Researcher: A leucine on one helix of the target, the protein-export protein SecB from Piscirickettsiaceae, sits against a cluster of hydrophobic side chains from our 94-residue minibinder.

The target sequence: MASTEPVTSHEKQFSIQKLFVKDISFESPNAPFIFTQPWKPTMDINLNSNTKKAPQDLFEVSITATIAAKNEGKTAYLVEVTQVGVFAVKAFPEAEMGPLLGSFCPSVLFPYLREVVSEIVTKGGFPPMLLNPVNFDALYAQQHAQQDGSTRLN

The starting binder: GVKEVLSMEEKPFLNPPPDPAVQQLARYIVRLLLEDGEVVVADAQYLYDKEEGQDFILIHFEKGDETNLILVLPNGPSDEVENIILRMIRKALQ

This is the structural model for those sequences.
């Protein structure tokens, strides 16, 4: 039984070229009154991941967190943070690019995003807001489970 | 083990359904995305992260060479967050 192997596959390169915050906003429309109330917030949290190819084997990957905290029926704060990474990705097989850009890169960025969110919310006078971990591998796998069309999972 | 691939439109919700308003928002967003002539893929699904006890609505769309994933936590609607999401969508569609 013959197996097919790549003729040459070398110099796979993956590196972080730059990490930066592209956008950050914070509003506290009911301060200072909101600080007189017991802190029992409800949170609406949304995450957006964006991947964009750039020239020369570069990829811009970003994660945006959008958080609205309400306390006692009033908005405590609204925060939005976009954490960006520019990644150099060279000589990876096409089949590996999806998981790399769609799961691994977001997972690299997420801790930075968590820290920025916590820092800005704290500067707003509120208890730290710690984003819970996200299993990006599981999300990617579930999102793409139906790609081959062989069996149903969803 | 065996890896299986399933159709998006047949995926069941894994947890109690989210607030009806969140479901309506997700459906509206997908319709809006699909009406754009340059969006290639748009879908939404309900996902559960068992390790963290966290459920999501995942909105996925592709336009040009950009891929976007929006994770919505189904804890009920927030007008402020909804507007921010719609603004993100509109920026991505321009």
């Amino acid at each position: 039984m013959a197996s097919t192997e790549p003729v040459t596959s070398h110099e796979k390169q993956f590196s972080i070229q730059k990490l930066f915050v592209k956008d950050i906003s914070f509003e506290s429309p009911n301060a200072p009154f909101i600080f007189t109330q017991p802190w029992k917030p409800t949170m609406d949290i949304n995450l957006n991941s964006n991947t964009k190819k750039a020239p020369q084997d570069l990829f811009e990957v970003s994660i945006t967190a959008t958080i609205a905290a309400k306390n006692e029926g009033k908005t405590a704060y609204l925060v939005e943070v976009t954490q960006v990474g520019v990644f150099a990705v060279k000589a990876f097989p096409e089949a590996e690019m999806g998981p790399l850009l769609g799961s691994f890169c977001p997972s690299v960025l997420f801790p930075y995003l968590r820290e920025v969110v916590s820092e800005i919310v704290t500067k707003g006078g509120f208890p730290p807001m710690l984003l819970n971990p996200v299993n990006f591998d599981a999300l990617y796998a579930q999102q793409h489970a139906q790609q081959d069309g062989s069996t149903r999972l969803n | 083990g065996v890896k299986e691939v399933l159709s998006m439109e047949e995926k069941p919700f894994l947890n109690p359904p989210p607030d009806p308003a969140v479901q309506q928002l997700a459906r509206y967003i997908v319709r809006l995305l699909l009406e754009d002539g340059e969006v290639v893929v748009a879908d939404a699904q309900y996902l559960y992260d068992k390790e963290e006890g966290q459920d999501f609505i995942l909105i996925h769309f592709e336009k040009g060479d950009e891929t976007n994933l929006i994770l919505v936590l189904p804890n009920g609607p927030s007008d402020e967050v909804e507007n921010i999401i719609l603004r993100m969508i509109r920026k991505a569609l321009q």

How do they meet?

Modeller: Every structure and binding outcome here comes from computation, not experiment. That leucine is the target's L139, covered by binder L47, F56 and L71. The binder's fifth strand pairs with a target strand, backbone to backbone: binder T67, V-shaped between its neighbours like any strand residue, bonds to target T51, binder L69 to S49, and binder L71 to the target's L47. The binder's helix rests on target N46, N48 and T66.

Researcher: The first round substitutes E to Y at position 51 and L to H at position 58. Does predicted affinity rise or fall?

Modeller: It falls sharply, with no reliable pose. Binder E51, in a loop, only grazes target N135, while L58, on the fourth strand, rests against target Q143. A polar histidine may fit that spot poorly, but the substitutions can't be judged separately.

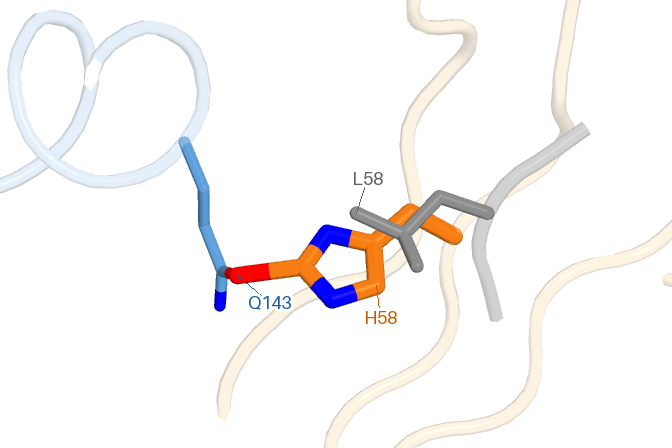
L to H at binder position 58 beside target Q143, with the old side chain gray, the new one orange and target residues blue. Only one of the repeated predictions is pictured each time, with dashes for its possible hydrogen bonds; some don't hold up in repeat predictions, and the text doesn't count them.

Researcher: Do L to E at position 69 and I to E at position 85 help or hurt?

Modeller: They hurt predicted binding badly, and the model cannot place the binder confidently. L69 belongs to the paired strand, and the helix's I85 lies on target N46. Burying a carboxylate is costly, which could apply to either.

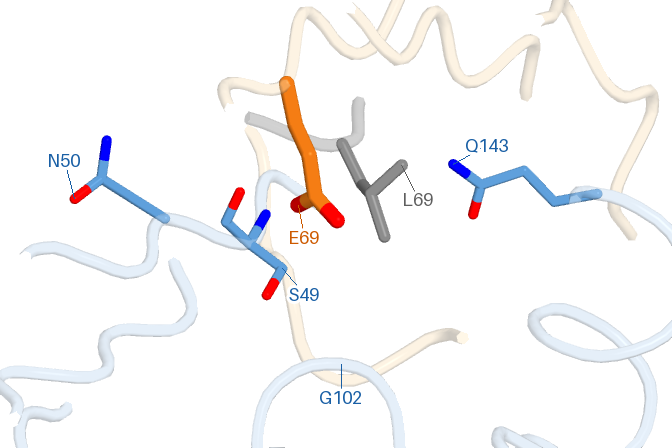
L to E at position 69, laid onto the earlier pose, with target S49, N50, G102 and Q143.

Researcher: Do L to P at position 71 and P to I at position 77 improve predicted affinity?

Modeller: No, it drops steeply, leaving no trustworthy pose. Binder L71 bonds to the backbone of target L47 and contacts both it and L139; loop residue P77 just brushes target D44. Proline lacks the amide hydrogen for strand pairing, so it is the likelier cause, though not isolated.

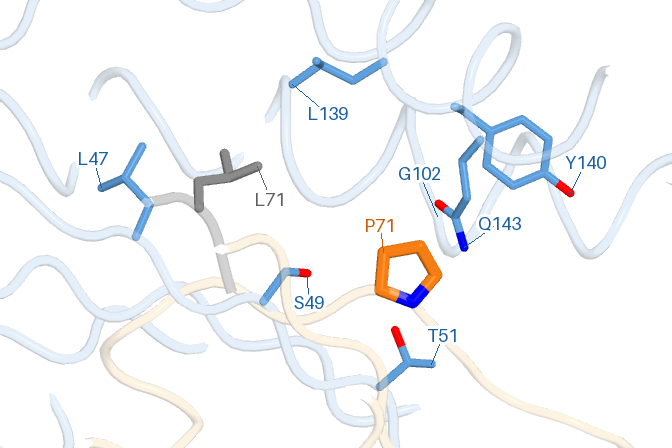
L to P at position 71, laid onto the earlier pose, with target residues including L47 and L139.

Researcher: With L to K at position 69, is the variant predicted to bind better?

Modeller: No, comparably, so it isn't kept. The pose shifts, but lysine preserves the backbone bond to target S49 and adds a hydrogen bond to Q143. Its flexible chain apparently finds a polar partner without net benefit.

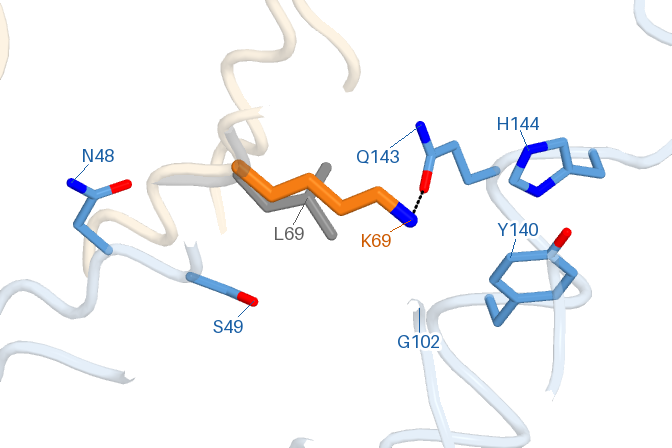
L to K at position 69, with target residues including S49 and Q143.

Researcher: Do H to E at position 60 and N to T at position 68 make the modelled binder less sticky?

Modeller: Yes, far less in the prediction, with no dependable pose. Binder H60, on the fourth strand, hardly reaches target Q143, whereas N68, on the fifth, hydrogen-bonds to N50. Threonine may be too short for that bond, though the new charge could also matter.

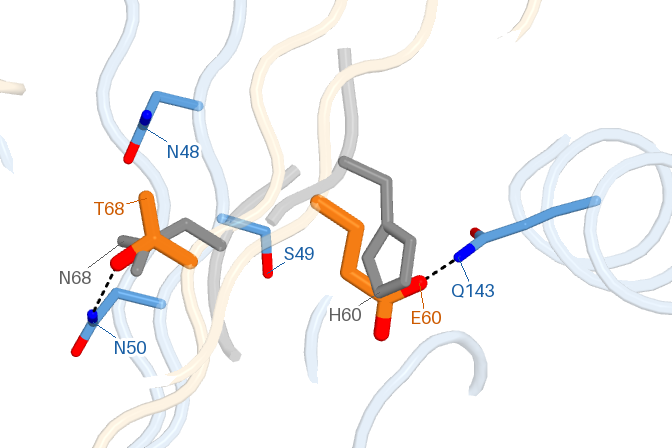
N to T at position 68 and H to E at position 60, with target N48, S49, N50 and Q143.

Researcher: Does V to T at position 5 gain or lose predicted affinity?

Modeller: Neither. This first-strand valine only skims the target's tail, and the similarly shaped threonine still brushes target T151. The starting design stays.

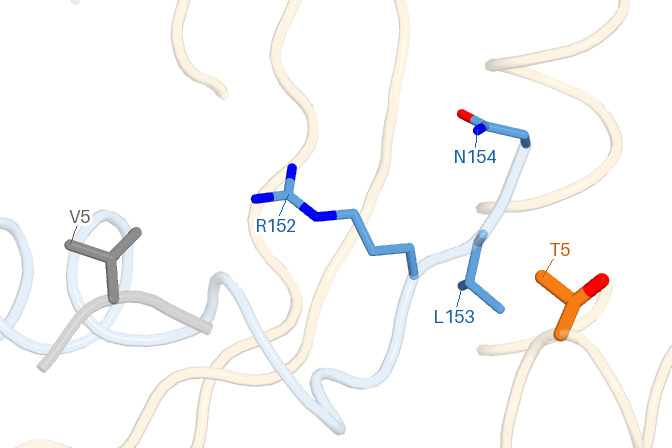
V to T at position 5, with the old binder laid onto the new pose, near target R152, L153 and N154.

Researcher: Does V to E at position 81 help or hurt?

Modeller: It hurts predicted binding, and the pose becomes uncertain. V81, on the binder's helix, nestles against target N46 and A68. Glutamate probably brings too much length and charge to that spot, near the acidic target D44.

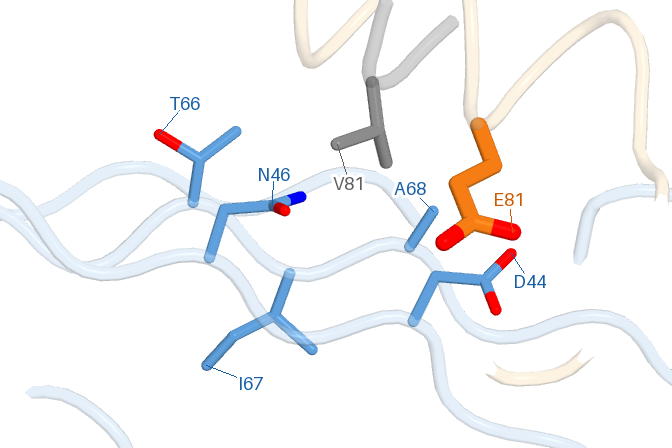
V to E at position 81, with target residues including D44, N46 and A68.

Researcher: Does E to T at position 9 improve predicted affinity?

Modeller: No, it holds steady, and the substitution is dropped. Neither side chain at this first-strand position keeps contact with the target. Binder S7 now meets target T151, to no evident benefit.

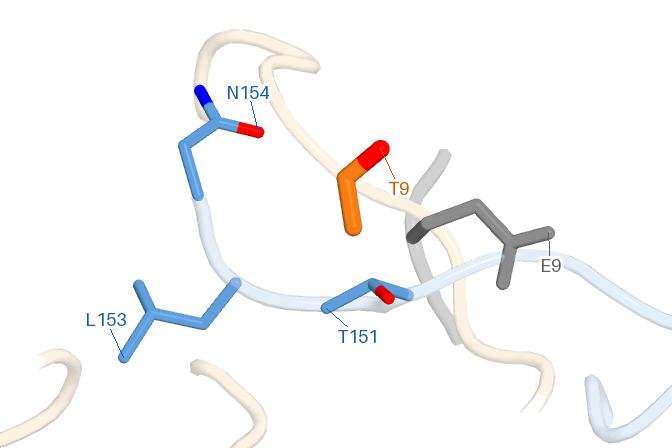
E to T at position 9, near target T151, L153 and N154.

Researcher: Do E to D at position 66 and V to M at position 72 give a better predicted binder?

Modeller: No, a worse one, without a convincing pose. Both sit on the paired strand. Binder E66 hydrogen-bonds to target N50 and forms a salt bridge with K52, while V72 lightly touches N46. Aspartate may fall short, or methionine may crowd the interface.

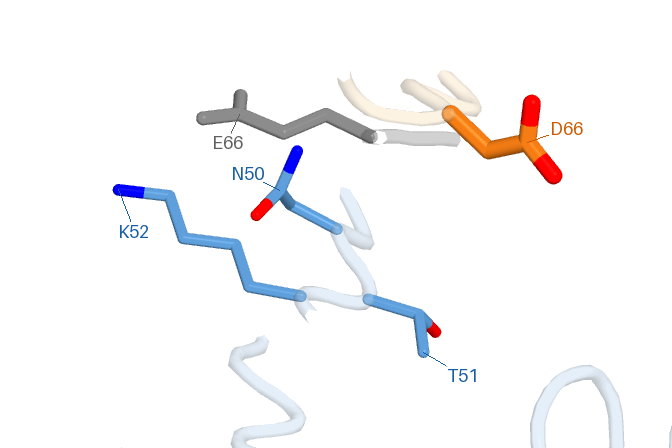
E to D at position 66, with target N50, T51 and K52.

Researcher: With Q to L at position 45 and G to R at position 76, is the binder expected to be less sticky?

Modeller: Yes, predicted binding weakens and no pose is convincing. Binder Q45, on the third strand, grazes target Q142 and Q143, and G76 grazes D44. Leucine's side chain cannot hydrogen-bond, and arginine restricts a loop more than glycine does; either might be responsible.

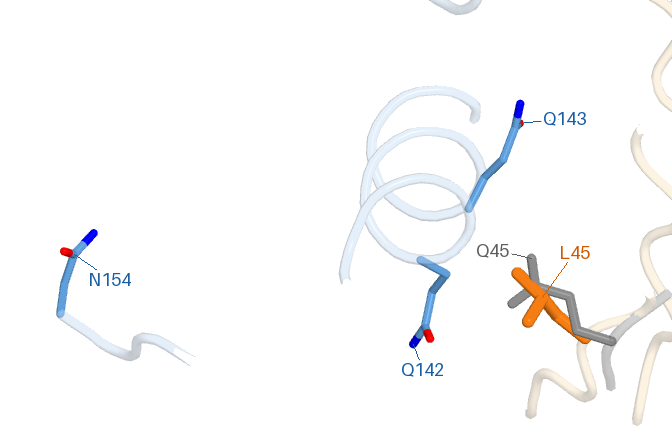
Q to L at position 45, with target Q142, Q143 and N154.

Researcher: Does L to V at position 69 gain or lose predicted affinity?

Modeller: It gains, and this becomes the best design so far. The backbone bond to target S49 persists as the pose shifts. Binder Q45 gains a hydrogen bond to the backbone of Q143, while binder I84 leaves target T66. Valine favors strands and may seat this one better, though lysine's result shows that a longer chain is tolerated.

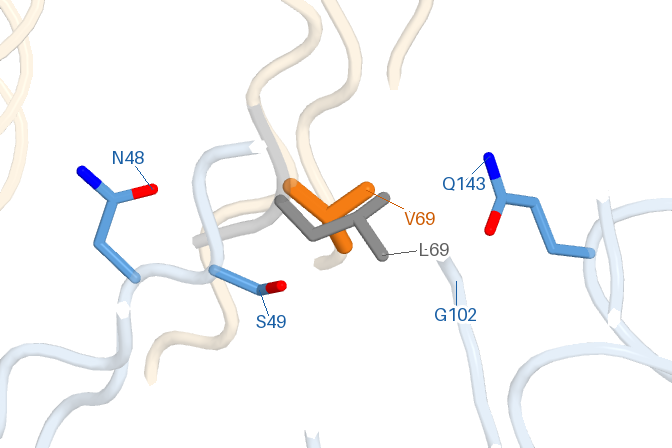
L to V at position 69, with target N48, S49, G102 and Q143.

Researcher: On that design, does L to F at position 47 help or hurt?

Modeller: Neither, in the prediction, so leucine stays. Both side chains lie against target Q142 from the third strand. The pose moves, bringing binder H60 against Q143 but breaking Q45's bond there, perhaps an even trade.

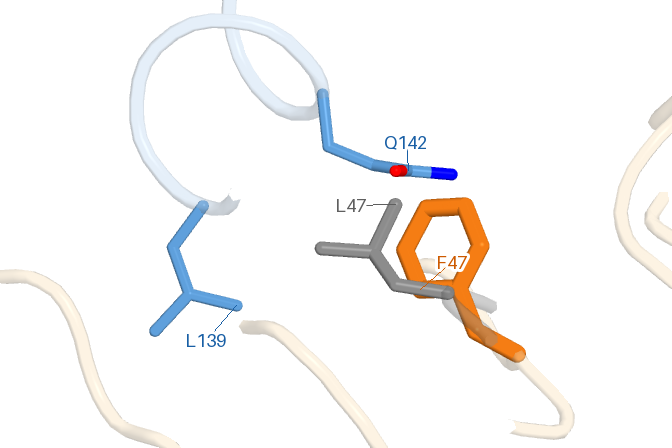
L to F at position 47, with target L139 and Q142.

Researcher: Does V to N at position 40 improve predicted affinity?

Modeller: No, it drops. Neither residue holds a target contact. In the shifted pose, binder D43 bonds to Q143, V81 meets D44, I84 regains T66, and binder E80 escapes the like charge of D44. These changes don't explain the loss; asparagine may suit the third strand less well.

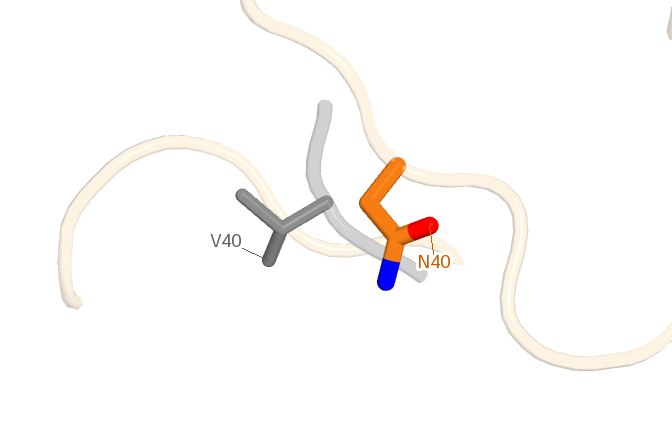
V to N at position 40, with no target residue close enough to draw.

Researcher: Is the variant with Q to K at position 23 predicted to bind better?

Modeller: Yes, and it is now the best design so far. This second-strand position has no lasting target contact before or after, so the effect seems indirect. The pose shifts, binder F13 settles on target A138 and L139, and Q45 trades its bond to Q143's backbone for one to Q142.

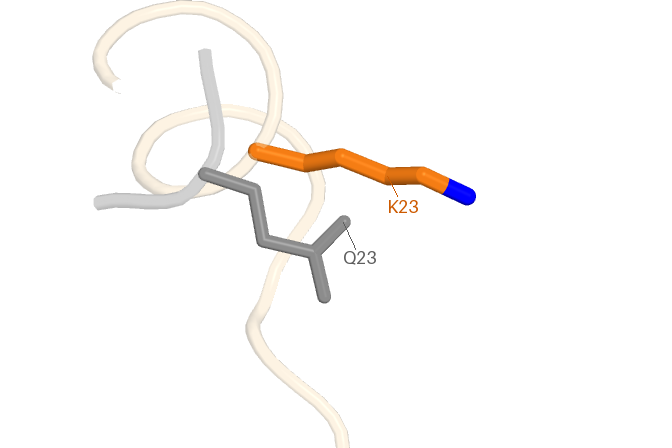
Q to K at position 23, with no target residue close enough to draw.

Researcher: Does L to Y at position 34 make the modelled binder less sticky?

Modeller: No, it is predicted to be equally sticky, and isn't carried forward. The second-strand leucine touches target L153 and tyrosine loses that contact, suggesting it contributes little.

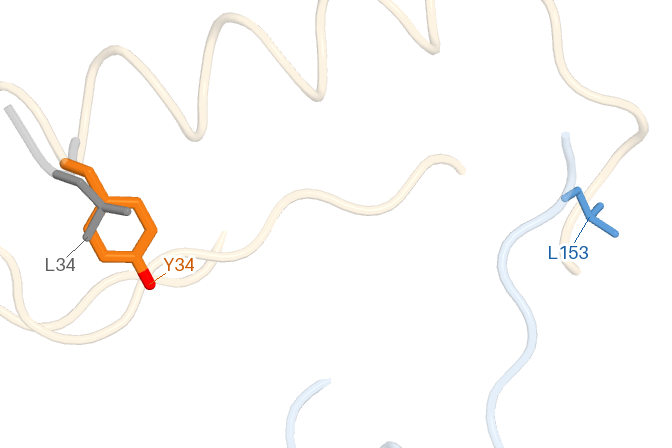
L to Y at position 34, with target L153.

Researcher: Do A to S at position 21 and D to Y at position 55 gain or lose predicted affinity?

Modeller: They bring a large predicted gain, and both are kept. Neither position, in a loop and the fourth strand respectively, steadily contacts the target before or after. The pose shifts: binder F13 leaves target A138, L139 and Q142 for Q146, while binder L14 rests on Q146 and bonds to it through its own backbone. That rearranged loop may explain the gain, but neither substitution can be credited alone.

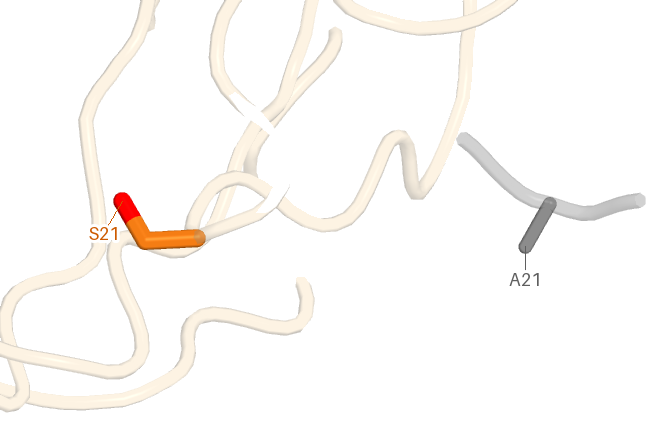
A to S at position 21, with the old binder laid onto the new pose and no target residue close enough to draw.

Researcher: Which design is best overall?

Modeller: That one, predicted to bind far better than the start, with a confident interface. It carries S21, K23, Y55 and V69.

Its sequence: GVKEVLSMEEKPFLNPPPDPSVKQLARYIVRLLLEDGEVVVADAQYLYDKEEGQYFILIHFEKGDETNVILVLPNGPSDEVENIILRMIRKALQ

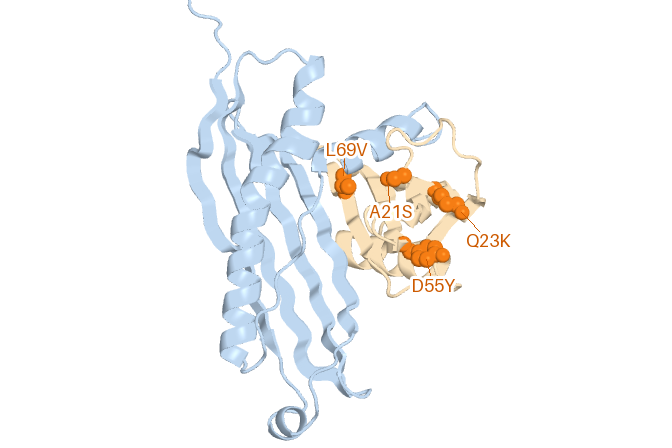
The final complex, with the target pale blue, the binder pale orange and side chains that differ from the start as orange spheres.

Researcher: So what does this target want from a binder?

Modeller: The predictions favor a strand paired along target I45 to T51, using binder T67, V69, L71 and L73, with valine preferred over leucine or lysine at 69. They favor hydrophobic cover for target L139 from binder F56, L58 and L71, and hydrogen-bonding partners for target N50 at binder 66 and 68. The glutamines of the target's helix take polar partners too: binder Q24 and Q45 for Q142, H60 for Q143, and Q24 and the loop backbone at 14 and 15 for Q146. Binder K91 supplies a positive charge for target E80.

The predictions argue against glutamate at binder 81 and asparagine at 40. Less certainly, since these came in pairs, they discourage proline in the paired strand, shorter side chains at 66 and 68, and acids at 69 or 85. Contacts with the target's far tail seem dispensable, whereas positions away from the interface can matter, apparently by changing how the binder sits.